The target is a bacterial protein containing an ArsR-type helix-turn-helix domain. Its site consists of an exposed strand near the N terminus and an adjoining patch of sheet.

Target sequence: MAGLFDDCQIVWSAVSSMLPQPSIDEIEIVPVLQALADPVRLELIRALRSNPSPRSCAVTEYDVDISAPTLSHHWKVLREAGLTTTFVEGRTRWVELRTEDVHARFPGLLDAVLA

Starting minibinder, 87 residues: ESKMERMERFAKRFEKAVRRIAKKNGATSVKVEAEYEFDEEEGIMTFKFTVEINVKDPKLADKIEDLIQKAYMKFFRRFAMGLDDDQ

Backbone model:
Amino acid sequence: MAGLFDDCQIVWSAVSSMLPQPSIDEIEIVPVLQALADPVRLELIRALRSNPSPRSCAVTEYDVDISAPTLSHHWKVLREAGLTTTFVEGRTRWVELRTEDVHARFPGLLDAVLA
Amino acid sequence: ESKMERMERFAKRFEKAVRRIAKKNGATSVKVEAEYEFDEEEGIMTFKFTVEINVKDPKLADKIEDLIQKAYMKFFRRFAMGLDDDQ
């Protein structure tokens, strides 16, 4: 008799990764300014600021006329400067602006740059 | 605190949350396997979790799975954003 003692079994799994980024104390002004000194990266930052939730890194999410490898390079530059966090969840790379961290290090910088 | 210690703390907190969810919702058994690795060359932190739960009621099984997924998303996003020290 099937089910006389049988429970329903759940098997849940997840694989996630976080890409390297500087700690807040490692965020320095020159790398930040260098990362912001690019029209595509400024547009990416504006897009992230207008939608504060994590957003896919996929090129189809942004109004930029560049290749996916070029966009991936721009994300790396922003991440290594400490402007964004990148993490992988499922099959999607997600990115989010480090608004509070950048404000704590350089109050008003993002407001001024994106004015 | 080292990166491995921080990752271990995250994994233990998530496991505790899983066990609490399962107990509150009538699970008869819970098994949690956690693997985590720090790739020193690329600087990537990776987590892999497997959770096996038995429960008598199929409707509770769906509820438990949904609660585990939601808890994981909240815990991991807080970890990724550096907000996990407040937990």
């Amino acid at each position: 008799m099937a089910g006389l003692f049988d429970d329903c079994q759940i098997v849940w799994s997840a694989v996630s990764s976080m890409l390297p980024q500087p700690s807040i104390d490692e965020i320095e002004i020159v790398p930040v300014l260098q990362a912001l000194a690019d029209p595509v990266r400024l547009e990416l930052i504006r897009a992230l600021r207008s939608n504060p939730s994590p957003r896919s890194c996929a090129v189809t999410e942004y109004d930029v006329d560049i290749s996916a490898p070029t966009l991936s390079h721009h994300w790396k530059v922003l991440r290594e400067a400490g402007l964004t966090t990148t993490f992988v969840e499922g099959r999607t790379r997600w990115v989010e602006l480090r608004t509070e961290d950048v404000h704590a290090r350089f109050p008003g910088l993002l407001d001024a740059v994106l004015a | 605190e080292s990166k491995m210690e921080r990752m271990e703390r995250f994994a233990k907190r998530f496991e505790k949350a899983v066990r609490r969810i399962a107990k509150k919702n009538g699970a008869t058994s819970v098994k949690v396997e956690a693997e985590y690795e720090f790739d020193e060359e690329e600087g990537i932190m990776t987590f892999k979790f497997t959770v096996e739960i038995n429960v008598k009621d199929p409707k509770l099984a769906d509820k438990i799975e949904d609660l585990i997924q939601k808890a994981y998303m909240k815990f991991f996003r807080r970890f990724a954003m550096g907000l996990d020290d407040d937990q």

The binder's second strand, from M45 to V55, pairs through backbone hydrogen bonds with the target strand from C8 to M18. The binder's second helix lies alongside, covering target I10, W12 and F87. All structures and outcomes here are computed, and none comes from measurement. Each round alters the parent sequence, the best design so far, and every swap is in the binder.

## Round 1: F49->G/E65->R

Binder F49 pairs with the backbone of target A14, and E65, on the second helix, rests against target I10. Set against the parent sequence, the variant is a weaker predicted binder. Both contacts persist, although binder I53 loses its packing on target I10. Glycine may loosen the strand by removing a large side chain and freeing the backbone.

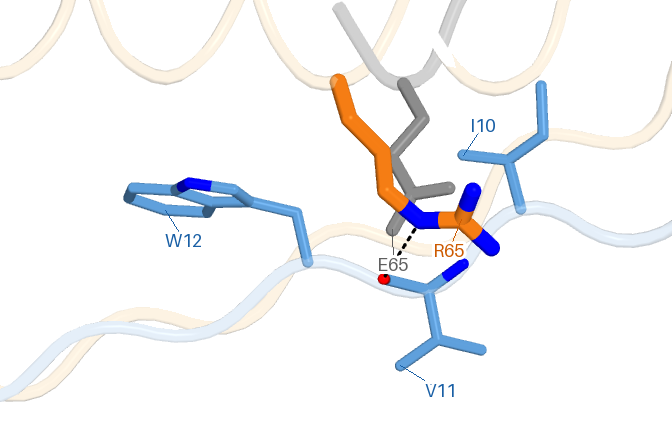
E65->R near target I10, V11 and W12, with the old side chain gray, the new one orange and target residues blue. These views use one predicted model apiece and draw its polar contacts as dashes; the text goes by what most predictions agree on, which may be fewer bonds.

## Round 2: G43->M/M73->K

Binder G43, on the pairing strand, grazes target M18, L19 and P20, while helical M73 packs against target E89. With these swaps, modelled binding drops. Binder M43 reaches target P20, but K73 finds no steady partner. Either the lost packing or the loss of glycine's flexibility could be responsible.

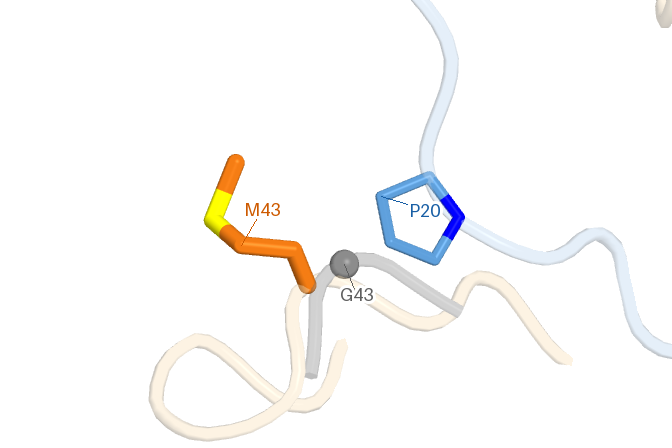
G43->M beside target P20.

## Round 3: F49->V/V51->K/I53->L

These binder strand residues pair with target A14, W12 and I10, respectively. The variant is predicted to be a far weaker binder than the parent sequence. It cannot be placed reliably on the target, so its contacts are unknown. A charged lysine in the nonpolar packing around target W12 is one plausible cause.

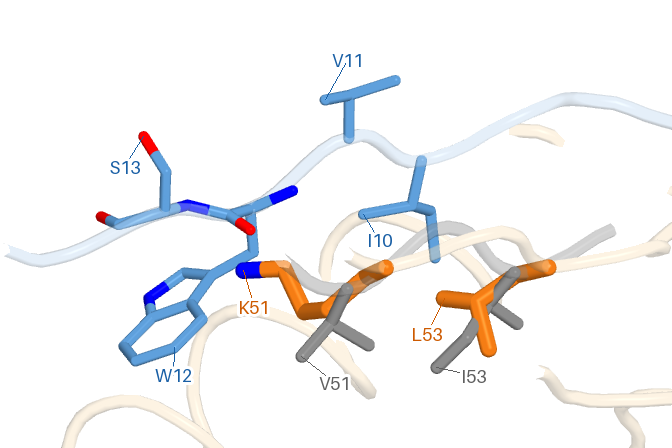
V51->K/I53->L laid onto the parent's pose, beside target I10, V11, W12 and S13.

## Round 4: T46->I/M81->F

Binder T46, on the strand, hydrogen-bonds to target S17, and helical M81 lies against target T85 and E96. Together the swaps strongly disfavor predicted binding. Binder I46 loses the hydrogen bond, while F81 keeps both neighbors and adds target F87. The nonpolar replacements may be poorly suited to these partly polar surroundings.

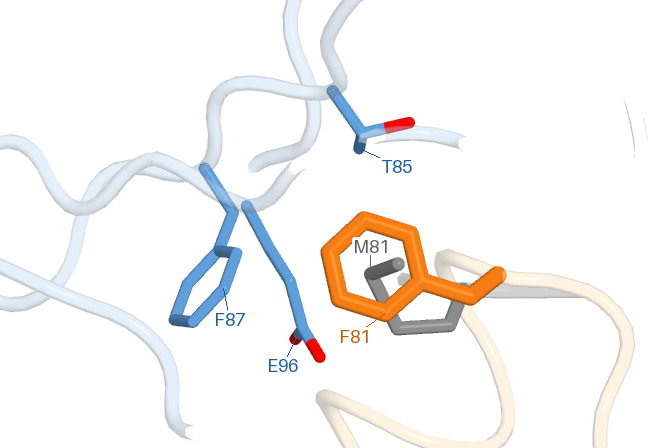
M81->F with target T85, F87 and E96.

## Round 5: F49->L/E52->M

On the binder strand, F49 pairs with target A14, and E52 brushes target Q9, I10 and V11. Swapping in this pair is expected to leave a much weaker binder. The pairing holds and binder M52 meets target V11, but binder Y72 and F76 stop packing against target S16. This shift suggests that F49 helps position the helix.

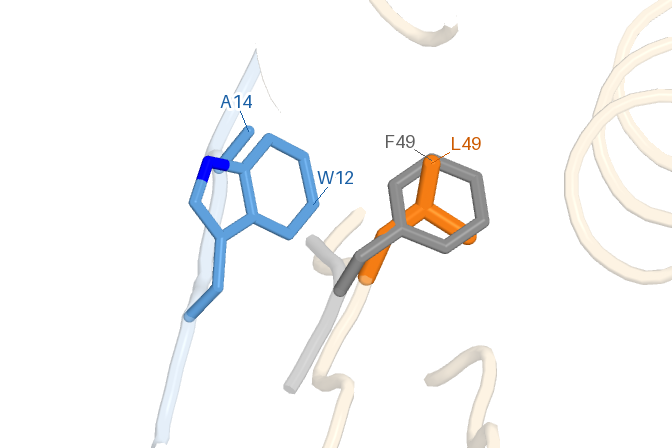
F49->L near target W12 and A14, with the parent laid onto the new pose.

## Round 6: I53->Y/I68->K

Binder I53 pairs with and packs against target I10, while helical I68 covers target W12. Compared with the parent sequence, the variant is a far weaker binder in the model. Both replacements keep their partners, yet binder I64 leaves target I10, and hydrogen bonds to target D7 and W12 disappear. Added bulk and charge probably disturb this hydrophobic cluster.

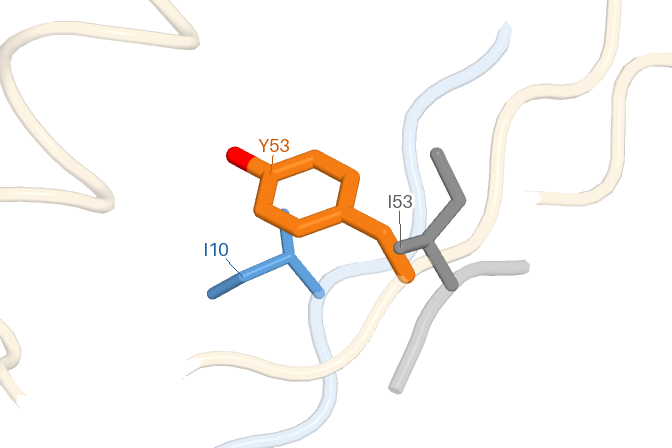
I53->Y against target I10.

## Round 7: I44->A/I53->V/Y72->E

On the binder strand, I44 skims target S17, M18 and P20, and I53 contacts target I10. Helical Y72 spans target W12, A14 and S16, hydrogen-bonding to the serine. With the three swaps, predicted binding falls. Binder A44 and V53 change little in their contacts. Binder E72 keeps the hydrogen bond but packs only against target W12, and its charge sits near target E89, which probably repels it.

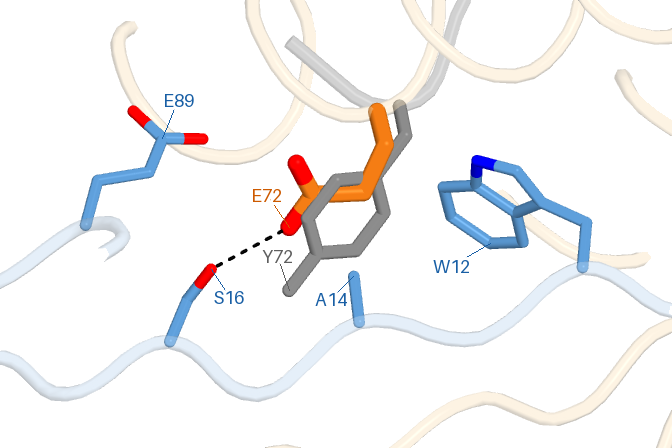
Y72->E among target W12, A14, S16 and E89.

## Round 8: E52->T/M73->R/M81->R

Binder E52 only brushes the target strand, M73 touches target E89, and M81 meets target T85 and E96. This variant is a stronger predicted binder than the parent sequence and replaces it. Binder R81 forms a salt bridge with target E96, while R73 has no steady contact. Target Q9 gains packing from binder T52 and a hydrogen bond from binder N54. Charge pairing and a closer fit along the strand may both contribute.

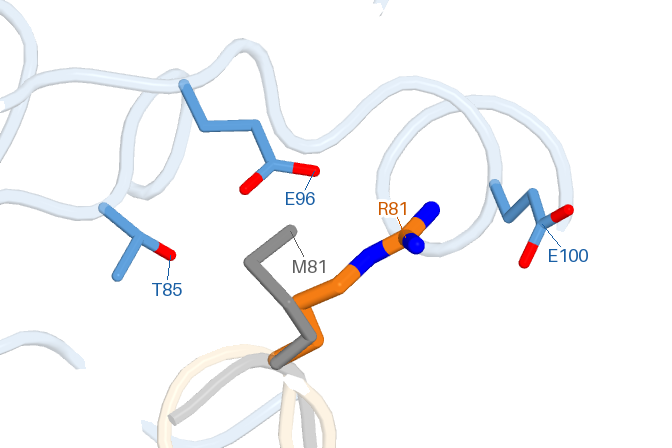
M81->R with target T85, E96 and E100.

## Round 9: F14->A/I53->K/P58->D

Binder F14, on the first helix, packs against target W12. Binder I53 contacts target I10, and P58, on the second helix, grazes target C8. These swaps disfavor binding in the model. Neither binder A14 nor D58 holds a steady contact, K53 stays on target I10, and binder N54 lets go of target Q9. Poorer nonpolar cover for target I10 and W12 is a likely cost.

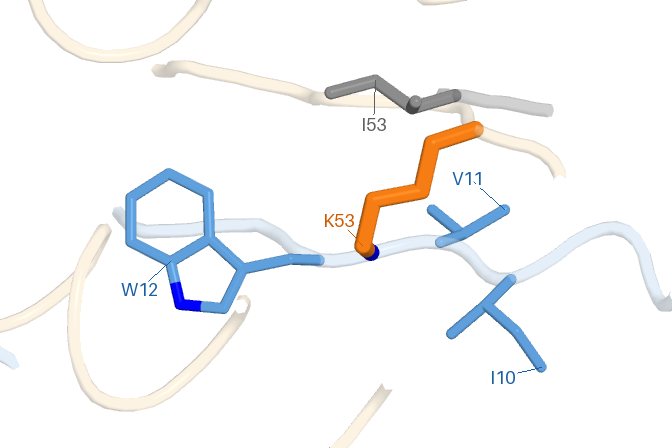
I53->K beside target I10, V11 and W12.

## Round 10: F47->Y/I64->L

Binder F47 pairs with the backbone of target S16, and helical I64 touches target I10. Introducing both swaps is predicted to leave a much weaker binder. Those contacts survive, and only the packing of binder F79 against target M18 is lost. The contacts do not explain so large a drop.

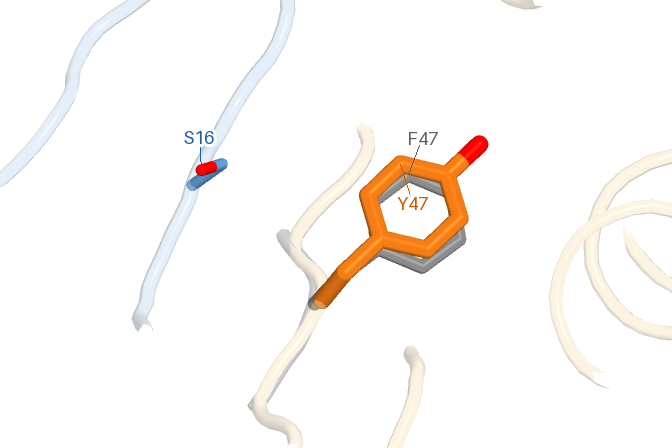
F47->Y next to target S16.

## Round 11: R77->V/R81->Y

Both arginines on the binder helix form salt bridges with target E96, and R77 also rests on target P54. Against the parent sequence, the variant is a far weaker predicted binder. Binder V77 retains target P54, and Y81 reaches target E96, L97 and R98, but both bridges are gone. Their loss appears to outweigh the added contacts, including a bridge from binder R73 to target E89.

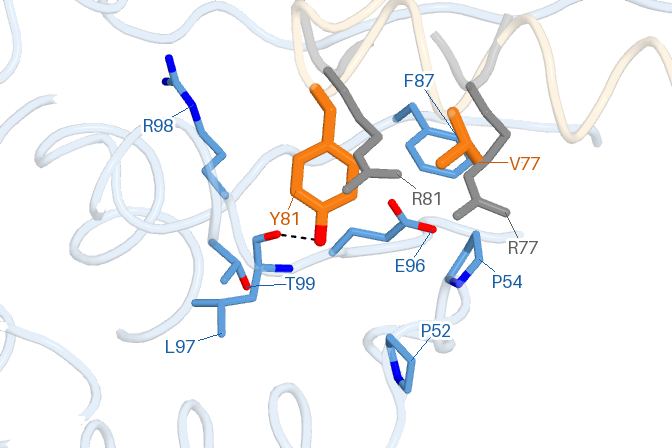
R77->V/R81->Y with target residues including P54, F87, E96, L97 and R98.

## Round 12: T46->S/E65->V

Binder T46 hydrogen-bonds to target S17, while E65 only skims target I10, V11 and W12 in this parent. With these swaps, modelled binding holds about steady, and the parent sequence is retained. Binder S46 gives up the hydrogen bond, while binder V65 and M45 pack against target I10 and M18, respectively. The bond is either of little value or offset by the new packing.

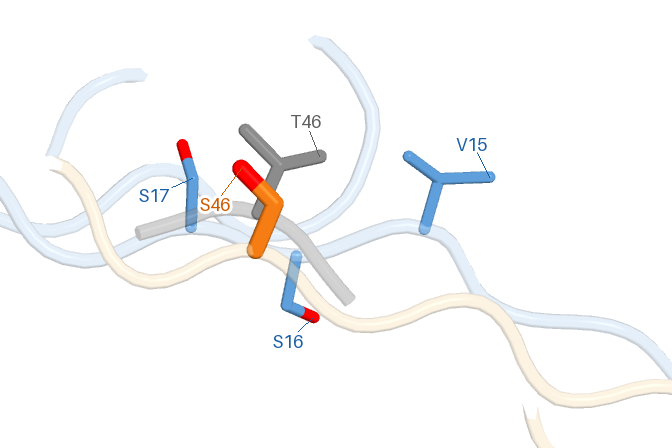
T46->S alongside target V15, S16 and S17.

## Round 13: T46->S/Y72->H

Binder T46 again starts bonded to target S17, and Y72 covers target W12, A14 and S16. The variant is computed to bind more strongly than the parent sequence and is carried forward. Binder H72 keeps target W12 and A14, the side-chain bonds to target S16 and S17 are lost, and binder F76 gains packing on target S17. Given round 12, histidine is the likelier contributor, perhaps because a smaller ring fits better, though it is not tested alone.

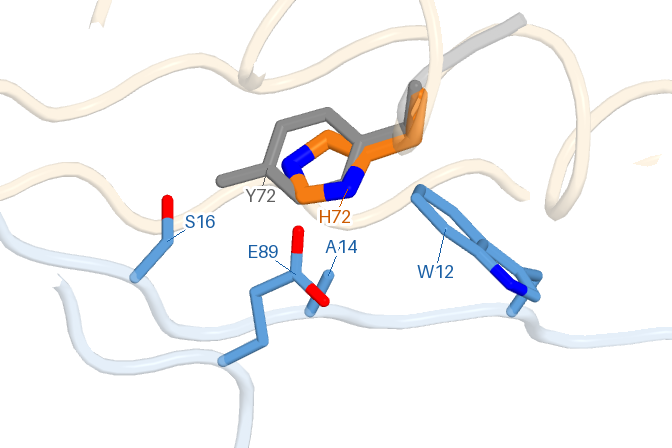
Y72->H among target W12, A14, S16 and E89.

## Round 14: T28->Y/F76->Y

Binder T28, on the first strand, hydrogen-bonds to target D7, and helical F76 sits among target S16, S17, F87 and E89. The pair of swaps strongly disfavors modelled binding. Binder Y28 hardly reaches target D7, and Y76 now lies against target M18 and F87. The added hydroxyl may not fit where phenylalanine sat, and the lost bond may compound the cost.

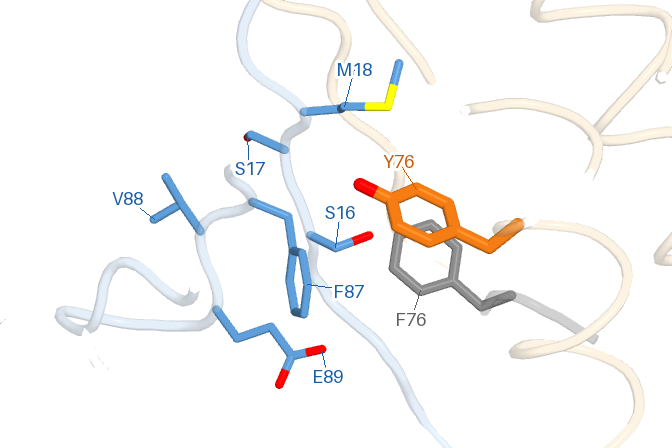
F76->Y with target S16, S17, M18, F87, V88 and E89.

## Round 15: A80->V/D85->N

Binder A80, on the helix, touches target F87, while loop residue D85 has no steady target contact. Swapping in these residues is expected to give a stronger binder, which becomes the parent sequence. Binder V80 contacts both target M18 and F87, and N85 remains unengaged. Valine probably fills a nonpolar gap, although removing a negative charge could also help against this acidic target.

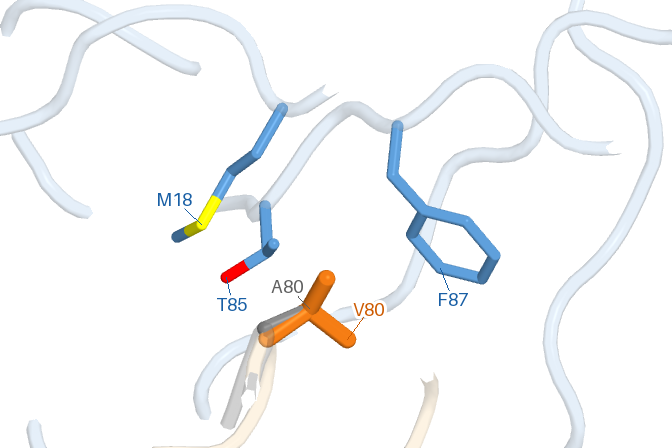
A80->V with target M18, T85 and F87.

## Round 16: S46->L/F76->L/V80->Q

Binder S46 grazes target S16 and S17, F76 packs against those serines plus target F87 and E89, and V80 meets target M18 and F87. Relative to the parent sequence, the variant is a far weaker predicted binder. Binder L46 stays peripheral and Q80 adds target T85, but L76 retains only target S16. Losing the broad aromatic contact is a likely cause.

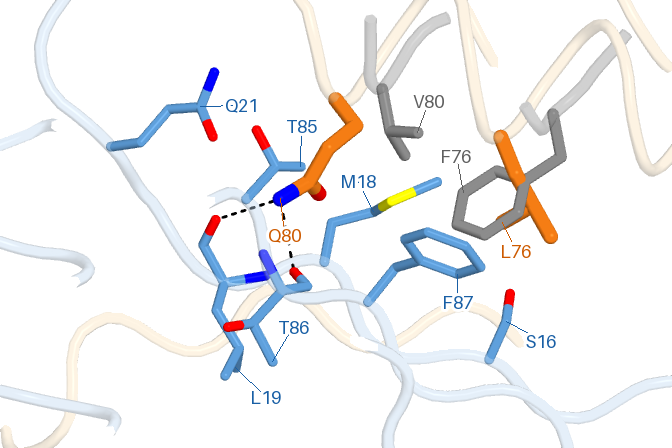
F76->L/V80->Q with target residues including S16, M18, T85 and F87.

## Round 17: F49->L/V55->A

Binder F49 and V55 pair with the backbones of target A14 and C8. With these swaps, predicted binding drops sharply. Both pairings remain, but binder I53, N54 and F76 lose packing against target I10, D7 and S17, respectively. As in round 5, the scattered changes suggest that F49 supports the binder's shape.

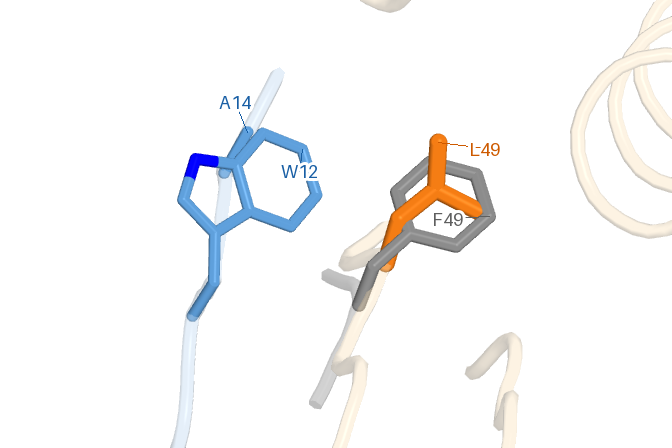
F49->L beside target W12 and A14, with the parent laid onto the new pose.

## The resulting design

The best design is that of round 15, predicted to bind far more strongly than the start, with a confidently modelled interface. It carries T46->S/E52->T/Y72->H/M73->R/A80->V/M81->R/D85->N.

Final sequence: ESKMERMERFAKRFEKAVRRIAKKNGATSVKVEAEYEFDEEEGIMSFKFTVTINVKDPKLADKIEDLIQKAHRKFFRRFVRGLDNDQ

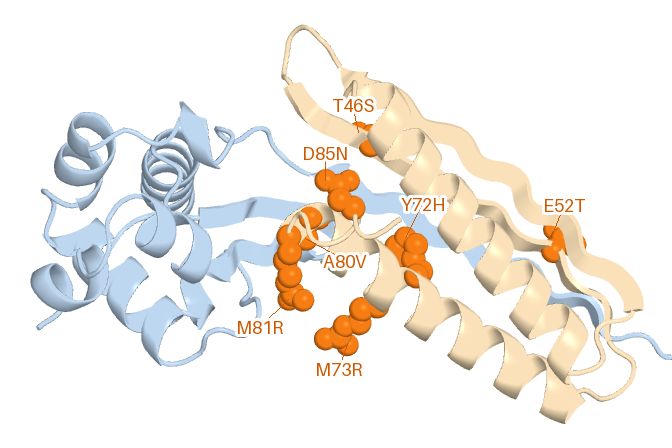
The final complex, with the target pale blue, the binder pale orange and side chains that differ from the start as orange spheres.

## What the target wants

The predictions favor a binder strand whose alternating positions from 45 to 55 pair with the target's exposed strand, with nonpolar binder residues F14, V51, I53 and I68 covering target I10 and W12. They also favor keeping phenylalanine at binder 47 and 49, although these meet the target through their backbones. Small polar residues suit binder 28, 46 and 52.

On the binder helix, the favored set is histidine at 72 over target W12 and A14, phenylalanine at 76 and valine at 80 around target F87, and arginines at 77 and 81 facing target E89 and E96.

Because swaps always come in groups, each single preference is an inference. With that limit, the predictions argue against lysine at binder 51, 53 or 68, negative charge at 72, tyrosine or leucine at 76, aromatic residues at 81, large nonpolar residues at 46 and smaller side chains at 49.